Side-chain replacements in a minibinder against a nuclear transport factor 2 family protein

The target was a bacterial nuclear transport factor 2 family protein.

Target sequence: MGGHLGRLSAQDRRAPDGRLVTSAGEGEDEREIRDLSHRYAVALDRGDADAWAALFADDIAFASGDTVRGRDDVLTIPGDQLARYERTLHAVTTQVIARDGDRATGTVYCIAHHLYRDTHQHGRFPFDLTHAFLIRYEDEYARIGDRWLFTRREVITEARYVHQVIPGPPVSA

Starting minibinder: MASDEEILEVFQNNPLDFEAQRSVLAEEDREDFEAFFDFVQKMVDKGISSEEAGALLLYFAQQVVANR

The predicted pose of the binder on its target:
């Protein structure tokens, strides 16, 4: 008698809370997680404090070298960059994400360009410079409510370079 | 006059040391160096790290060497 041993198809999988899990829902979660790093880069480069604050869990741990910063300190980062640089551009590249339910980890590469204001005034040498950081982020994410948020971002600078740039057209404020 | 290698070593080993860096440069490079160092110091005052400032000054030295 096989009545008690029915086999569910992959389309009939259920989450631990009884919701039906589909491939589209899994794809949406992975897309949202990947979007966090793109939103991070754009919010930071624009100095968009609201878009920036929306990325982080209340218990965010932002690690760099020997320091770990909590949410209040993390929220100062865009303002600090505006005070230092003419402009920044964070180019997010490789992302490898691994999700386990409502938690995920990721490795993300970024080339973070920092452009300087006054170098063009100094004689015969190149005026416009980038200081570029070749960054690897080691990330943790969690779904909190209906949204994925950073719970940890470790910033590892693999290398840096300084180089002349040729500026693009002026950018509207 | 200092060799290319000596210039680069001084800048690598003496970051943010105005007198050491200036002294190893030829006379014709010193005015440009002084302006660039002042710019880097302003960036330090705005909060860049000493490691970042050292990278900027090493870039200056690399341009001096490349143009000799």

All structures and binding changes described here came from a computational model judging predicted interfaces, and none was measured.

The first trial made the replacements G47D+L56G in the starting design, the initial reference. Binder G47, in a loop, hydrogen-bonded through its backbone to target R84, while L56 in helix 4 lay against target Y116 and V162. The predicted result was a large loss of binding, and the binder could not be placed reliably. Glycine probably removed hydrophobic contact and weakened the helix, though aspartate may also have strained the loop.

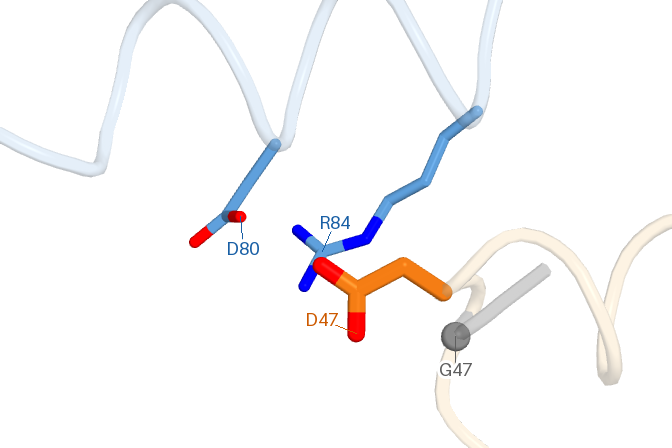
G47D overlaid on the reference pose near target D80 and R84, with the old side chain gray, the new one orange and target residues blue. Here and below, any dashes link polar atoms that lie close in one sampled model; only those that persist from model to model count as bonds in the text.

Trial 2 combined D32E+L56F. Binder D32, in helix 3, formed a salt bridge with target R124 and touched F125, and L56 rested on target Y116 and V162. In the model, the pair appeared to impair binding. No dependable pose emerged. Both replacements kept their chemical character but added size, which suggested limited room at one or both sites.

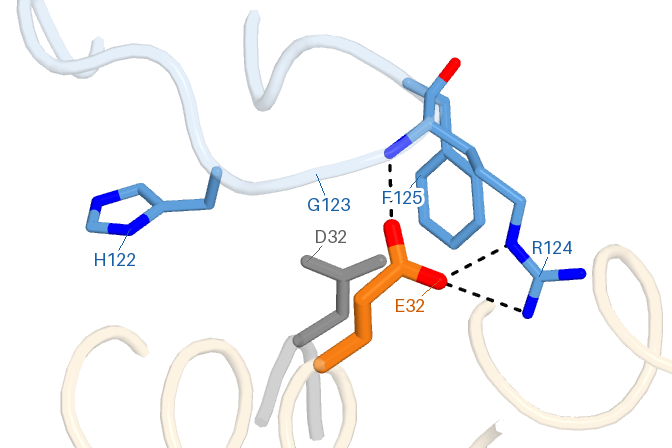
D32E beside target H122, G123, R124 and F125.

In trial 3, D29N+V64L changed the binder's other salt bridge to target R124, made by D29 in helix 3, and a helix 4 valine touching target F125. The combination was predicted to be highly detrimental to binding and left the pose uncertain. Losing the charge beside the arginine was a plausible cause, although the larger leucine could have contributed.

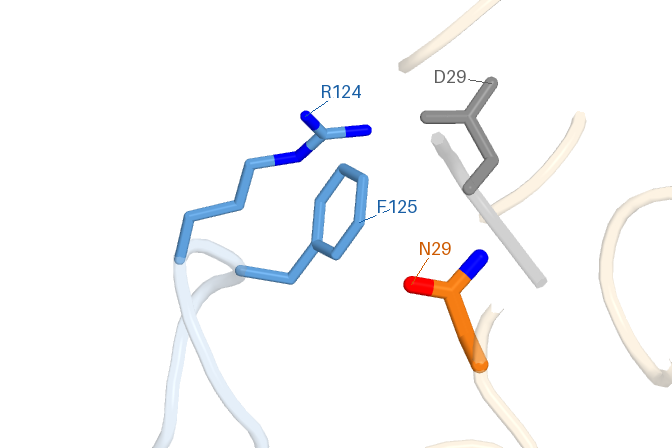
D29N overlaid on the reference pose, with target R124 and F125.

Trial 4 introduced M43Q+F60I. Binder M43 in helix 3 leaned on target Y116, and F60 in helix 4 on target F125. The computed verdict was a gain in binding, and this variant became the reference. Q43 kept the contact with target Y116, while I60 met target L129. Elsewhere, binder I48 reached target R84, E52 reached target F133, and Y59 gained a hydrogen bond to the backbone of target Q164. Binder E51 lost its backbone hydrogen bond to target R160, and E52 lost its packing against target Y85 and its hydrogen bond to Y116. The benefit may have come from this resettling of the interface, but neither replacement could be credited alone.

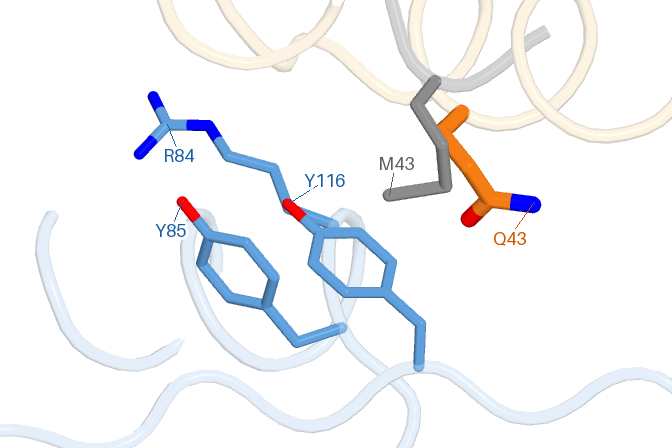
M43Q beside target R84, Y85 and Y116.

Trial 5 tested D32Q+Y59E. Binder D32 still paired with target R124, and Y59 in helix 4 lay across target L129, V162, H163 and Q164. These replacements appeared to weaken predicted binding severely, leaving no trustworthy pose. Glutamine could not form a salt bridge, and glutamate was probably a poor substitute for a ring covering a partly hydrophobic surface.

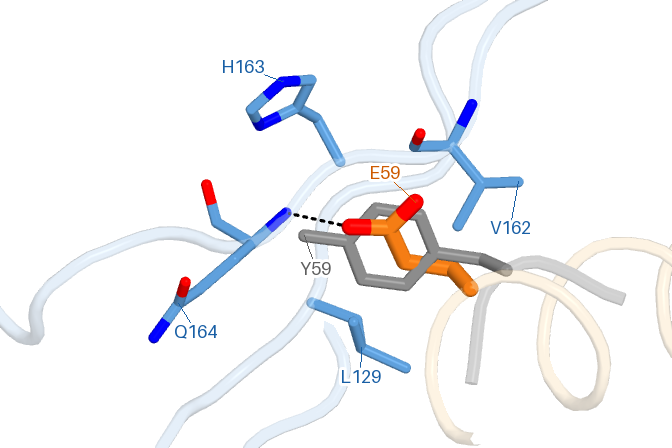
Y59E beside target L129, V162, H163 and Q164.

Trial 6, D32L+F36M, stayed within binder helix 3, where D32 contacted target R124 and F125, and F36 sat against target F127 and L129. The modelled effect on binding was strongly detrimental, with no reliable contacts to inspect. Leucine offered the arginine no countercharge, and flexible methionine may have filled the hydrophobic site less well than a ring.

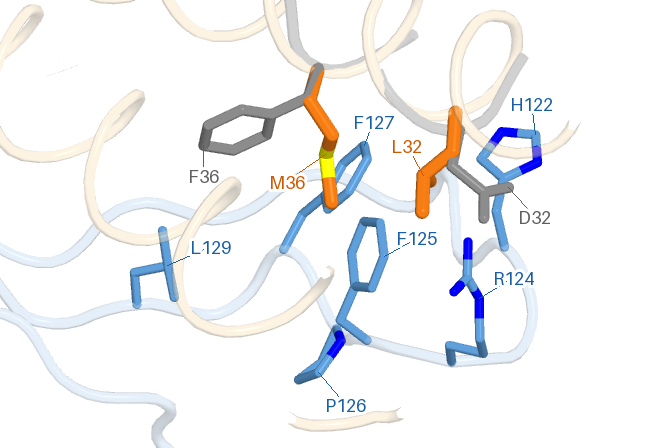
D32L+F36M overlaid on the reference pose, with target R124, F125, F127 and L129.

Trial 7 made E28N+Q43M, also in helix 3. Binder E28 only grazed target R124, and Q43 rested on target Y116. The prediction was a large loss of binding, and the binder's position became uncertain. The old contacts did not explain so large an effect. It was consistent with glutamine mattering at position 43, but equally with E28 contributing charge near the arginine.

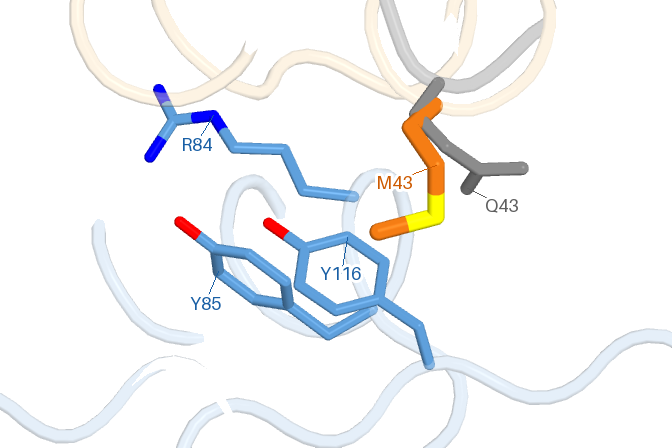
Q43M overlaid on the reference pose, with target R84, Y85 and Y116.

In trial 8, G47Q+Y59E replaced the binder's loop glycine, hydrogen-bonded to target R84, and the tyrosine covering target L129 and V162 through Q164. The pair appeared to impair modelled binding greatly, and no convincing complex formed. Both variants carrying Y59E had fared badly, which cast suspicion on it, although each had a second replacement.

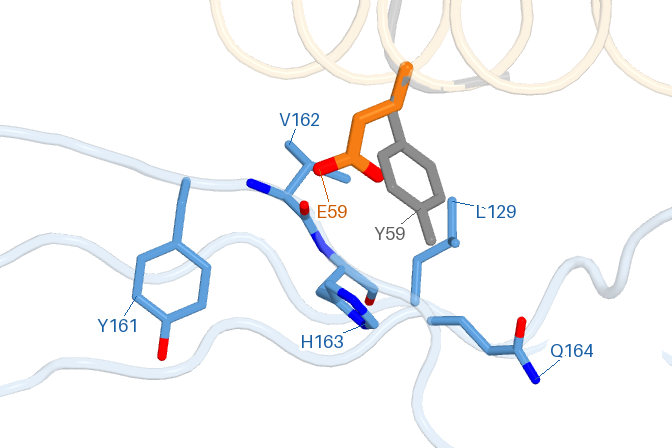
Y59E overlaid on the reference pose, with target L129 and Y161 through Q164.

Trial 9 paired E52W+Y59S in helix 4. Binder E52 hydrogen-bonded to target Y85 and touched H131 and F133, while Y59 covered the target strands around V162. This was computed to be very detrimental to binding, and the pose was unresolved. Tryptophan probably crowded a site suited to a hydrogen-bond acceptor, and serine was likely too short to stand in for tyrosine.

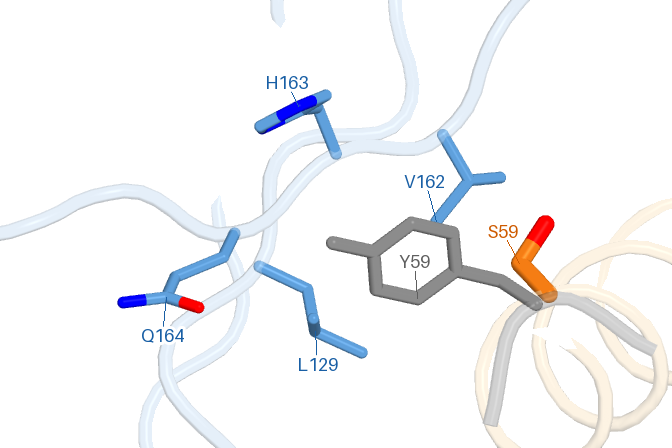
Y59S overlaid on the reference pose, with target L129, V162, H163 and Q164.

Trial 10 used F36L+E52Y, changing the binder ring against target F127 and L129 and the glutamate bonded to target Y85. The model returned a large loss of binding without a credible placement. Leucine may have underfilled its site, or tyrosine may have been unable to reproduce the carboxylate's hydrogen bonding.

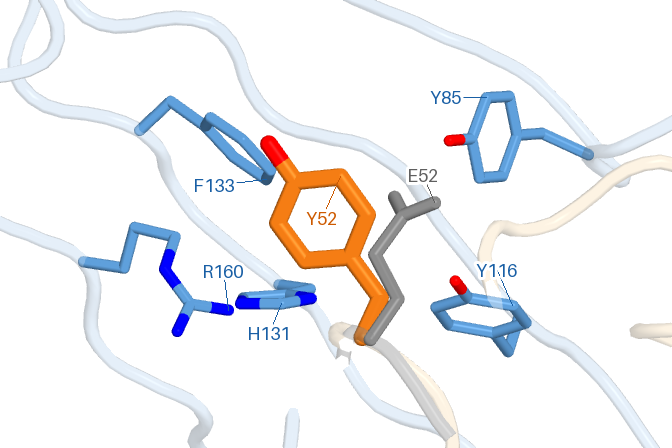
E52Y overlaid on the reference pose, with target Y85, Y116, H131, F133 and R160.

Trial 11 made L56Y+Y59F. Binder L56 touched target Y116 and V162, and Y59 supplemented its packing with the hydrogen bond to the backbone of target Q164. The replacements appeared to reduce predicted binding sharply. With no reliable pose, the cause remained a guess: phenylalanine lacked the hydroxyl that presumably made that bond, and position 56 may again have been too tight for a ring.

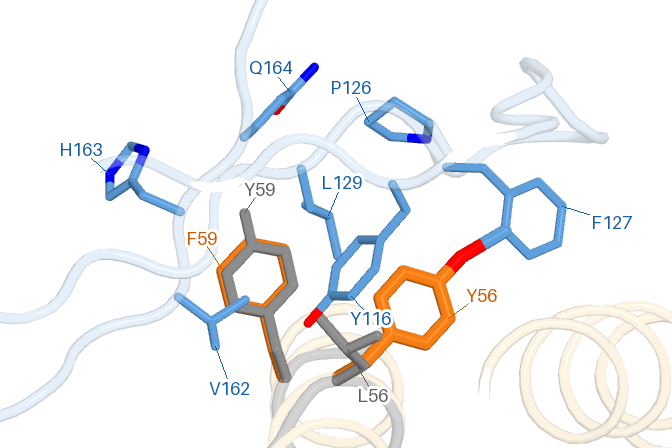
L56Y+Y59F among target Y116, L129, V162, H163 and Q164.

In trial 12, F36D+L56E put acids where binder F36 had met target F127 and L129, and L56 had met target Y116 and V162. The pair looked highly detrimental to computed binding and gave no settled arrangement. Burying charges against these largely nonpolar side chains would probably have cost hydration with little in return.

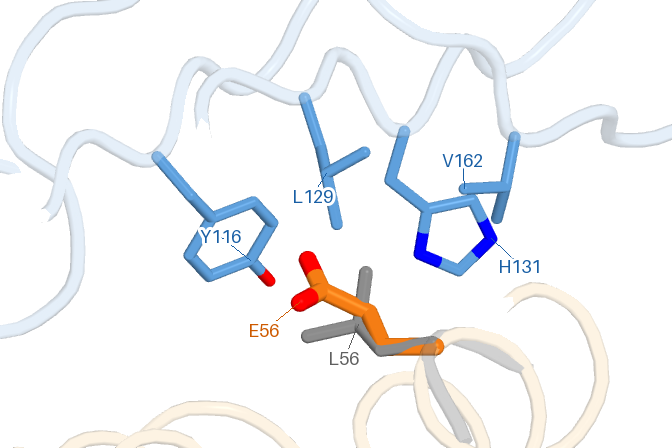
L56E overlaid on the reference pose, with target Y116, L129, H131 and V162.

Trial 13, E51D+I60F, shortened a helix 4 glutamate that only brushed target R160 and restored phenylalanine where binder I60 touched target L129. The predicted outcome was a gain in binding, and both replacements entered the reference alongside Q43. D51 remained at the fringe of target R160, and F60 returned to target F125. Binder F39 gained contact with target T119, Q43 hydrogen-bonded to the backbone of target R117, and K46 lay against that same arginine. Binder E52 lost its packing against target F133, as did Y59 against target Q164. Closer engagement of helix 3 may have supplied the benefit, which the contacts at the replaced positions did little to explain.

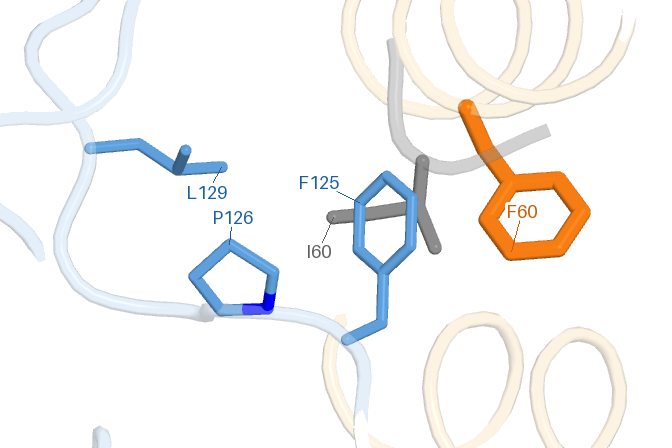
I60F beside target F125, P126 and L129.

Trial 14 tested A35W+E52L. Binder A35 in helix 3 touched target H122, and E52 now hydrogen-bonded to target Y85 and Y116 while resting against H131. In the prediction, the pair appeared to damage binding badly, and the binder had no well-defined position. Leucine could not accept those hydrogen bonds, and tryptophan may have been too large for the alanine's place.

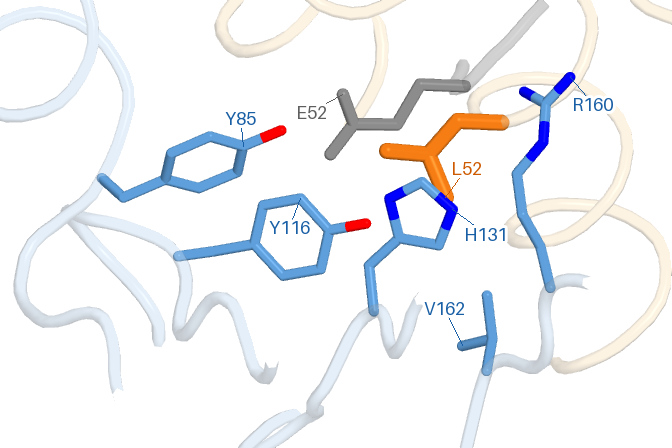
E52L among target Y85, Y116, H131, R160 and V162.

Trial 15 made D32G+E52R. Binder D32 held target R124 by a salt bridge and a hydrogen bond to its backbone, and E52 linked target Y85 and Y116. The change was predicted to be severely detrimental to binding, with no dependable pose. Glycine removed the acid and may have loosened helix 3, while the long, positive arginine was unlikely to suit the glutamate's site.

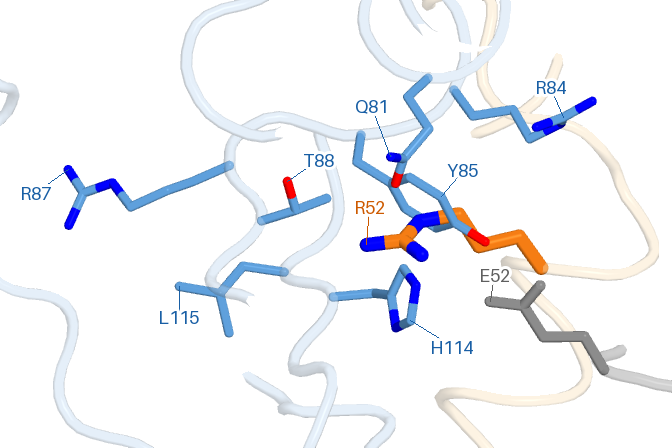
E52R overlaid on the reference pose, with target Q81, R84, Y85, R87 and H114.

Trial 16 combined K42R+F60I. Binder K42 in helix 3 had no persistent contact with the target, and F60 lay on target F125. The computed result was a large gain in binding, and both replacements were kept. R42 hydrogen-bonded to the backbone of target D118, and I60 stayed on target F125. Binder D32 gained contact with target G123, while F39 lost target D118 and Q63 lost target F125. Arginine's longer reach and additional donors plausibly secured helix 3 to the target loop. That remained an inference, since K42R was never tested alone and swaps in both directions at position 60 had accompanied gains.

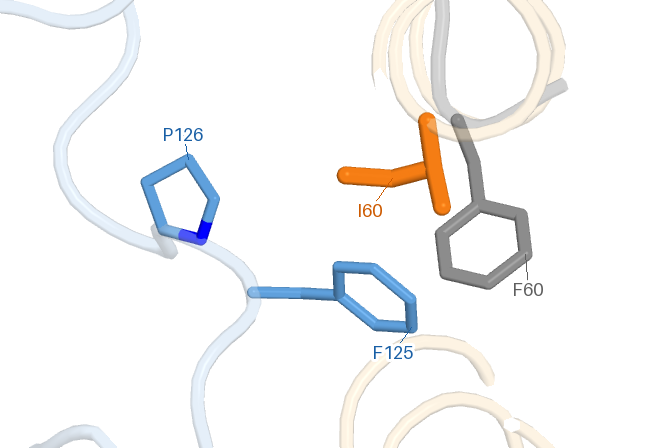
F60I beside target F125 and P126.

This variant was the best overall. It differed from the start by K42R+M43Q+E51D+F60I and was predicted to bind far better, through a confidently modelled interface.

Final minibinder: MASDEEILEVFQNNPLDFEAQRSVLAEEDREDFEAFFDFVQRQVDKGISSDEAGALLLYIAQQVVANR

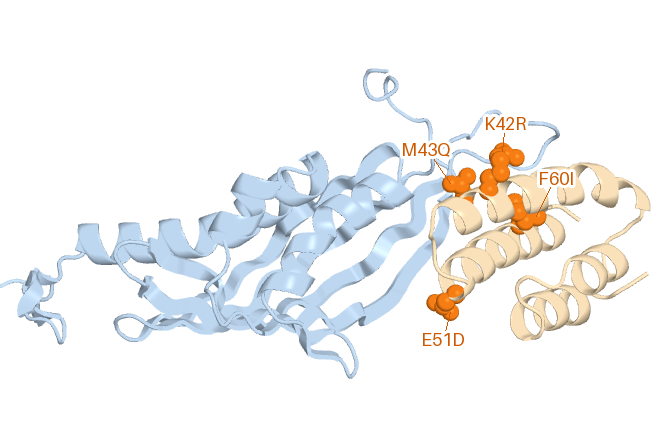
The whole final complex, with the target pale blue, the binder pale orange and the side chains that differ from the start as orange spheres.

The predictions favored a binder whose helices 3 and 4 presented a closely fitted hydrophobic face. This meant aromatic rings at F36, against target F125, F127 and L129, and at F39, against target Y116, T119 and F127. It also meant a medium-sized aliphatic L56 on target Y116 and V162, and a tyrosine at 59 that could both cover the target strands and bond to the backbone of Q164. Binder I60 and V64 met target F125, with phenylalanine also accommodated at 60.

Around that face, the predictions favored matched polar partners: binder D29 and D32 for target R124, E52 for target Y85, Y116 and H131, and D51, which in the final model formed a salt bridge with target R160. The hydrogen-bond donors R42 and Q43 engaged the target backbone at D118 and R117, and binder K46 paired with target D118. The best design also kept small residues at 35 and 47.

Because replacements always came in pairs, the warnings for single positions were tentative. The predictions argued against removing the binder's acids at 29, 32 or 52, putting charge at 36, 56 or 59, giving up the ring at 36 or the tyrosine at 59, and making residue 56 much larger or smaller than leucine.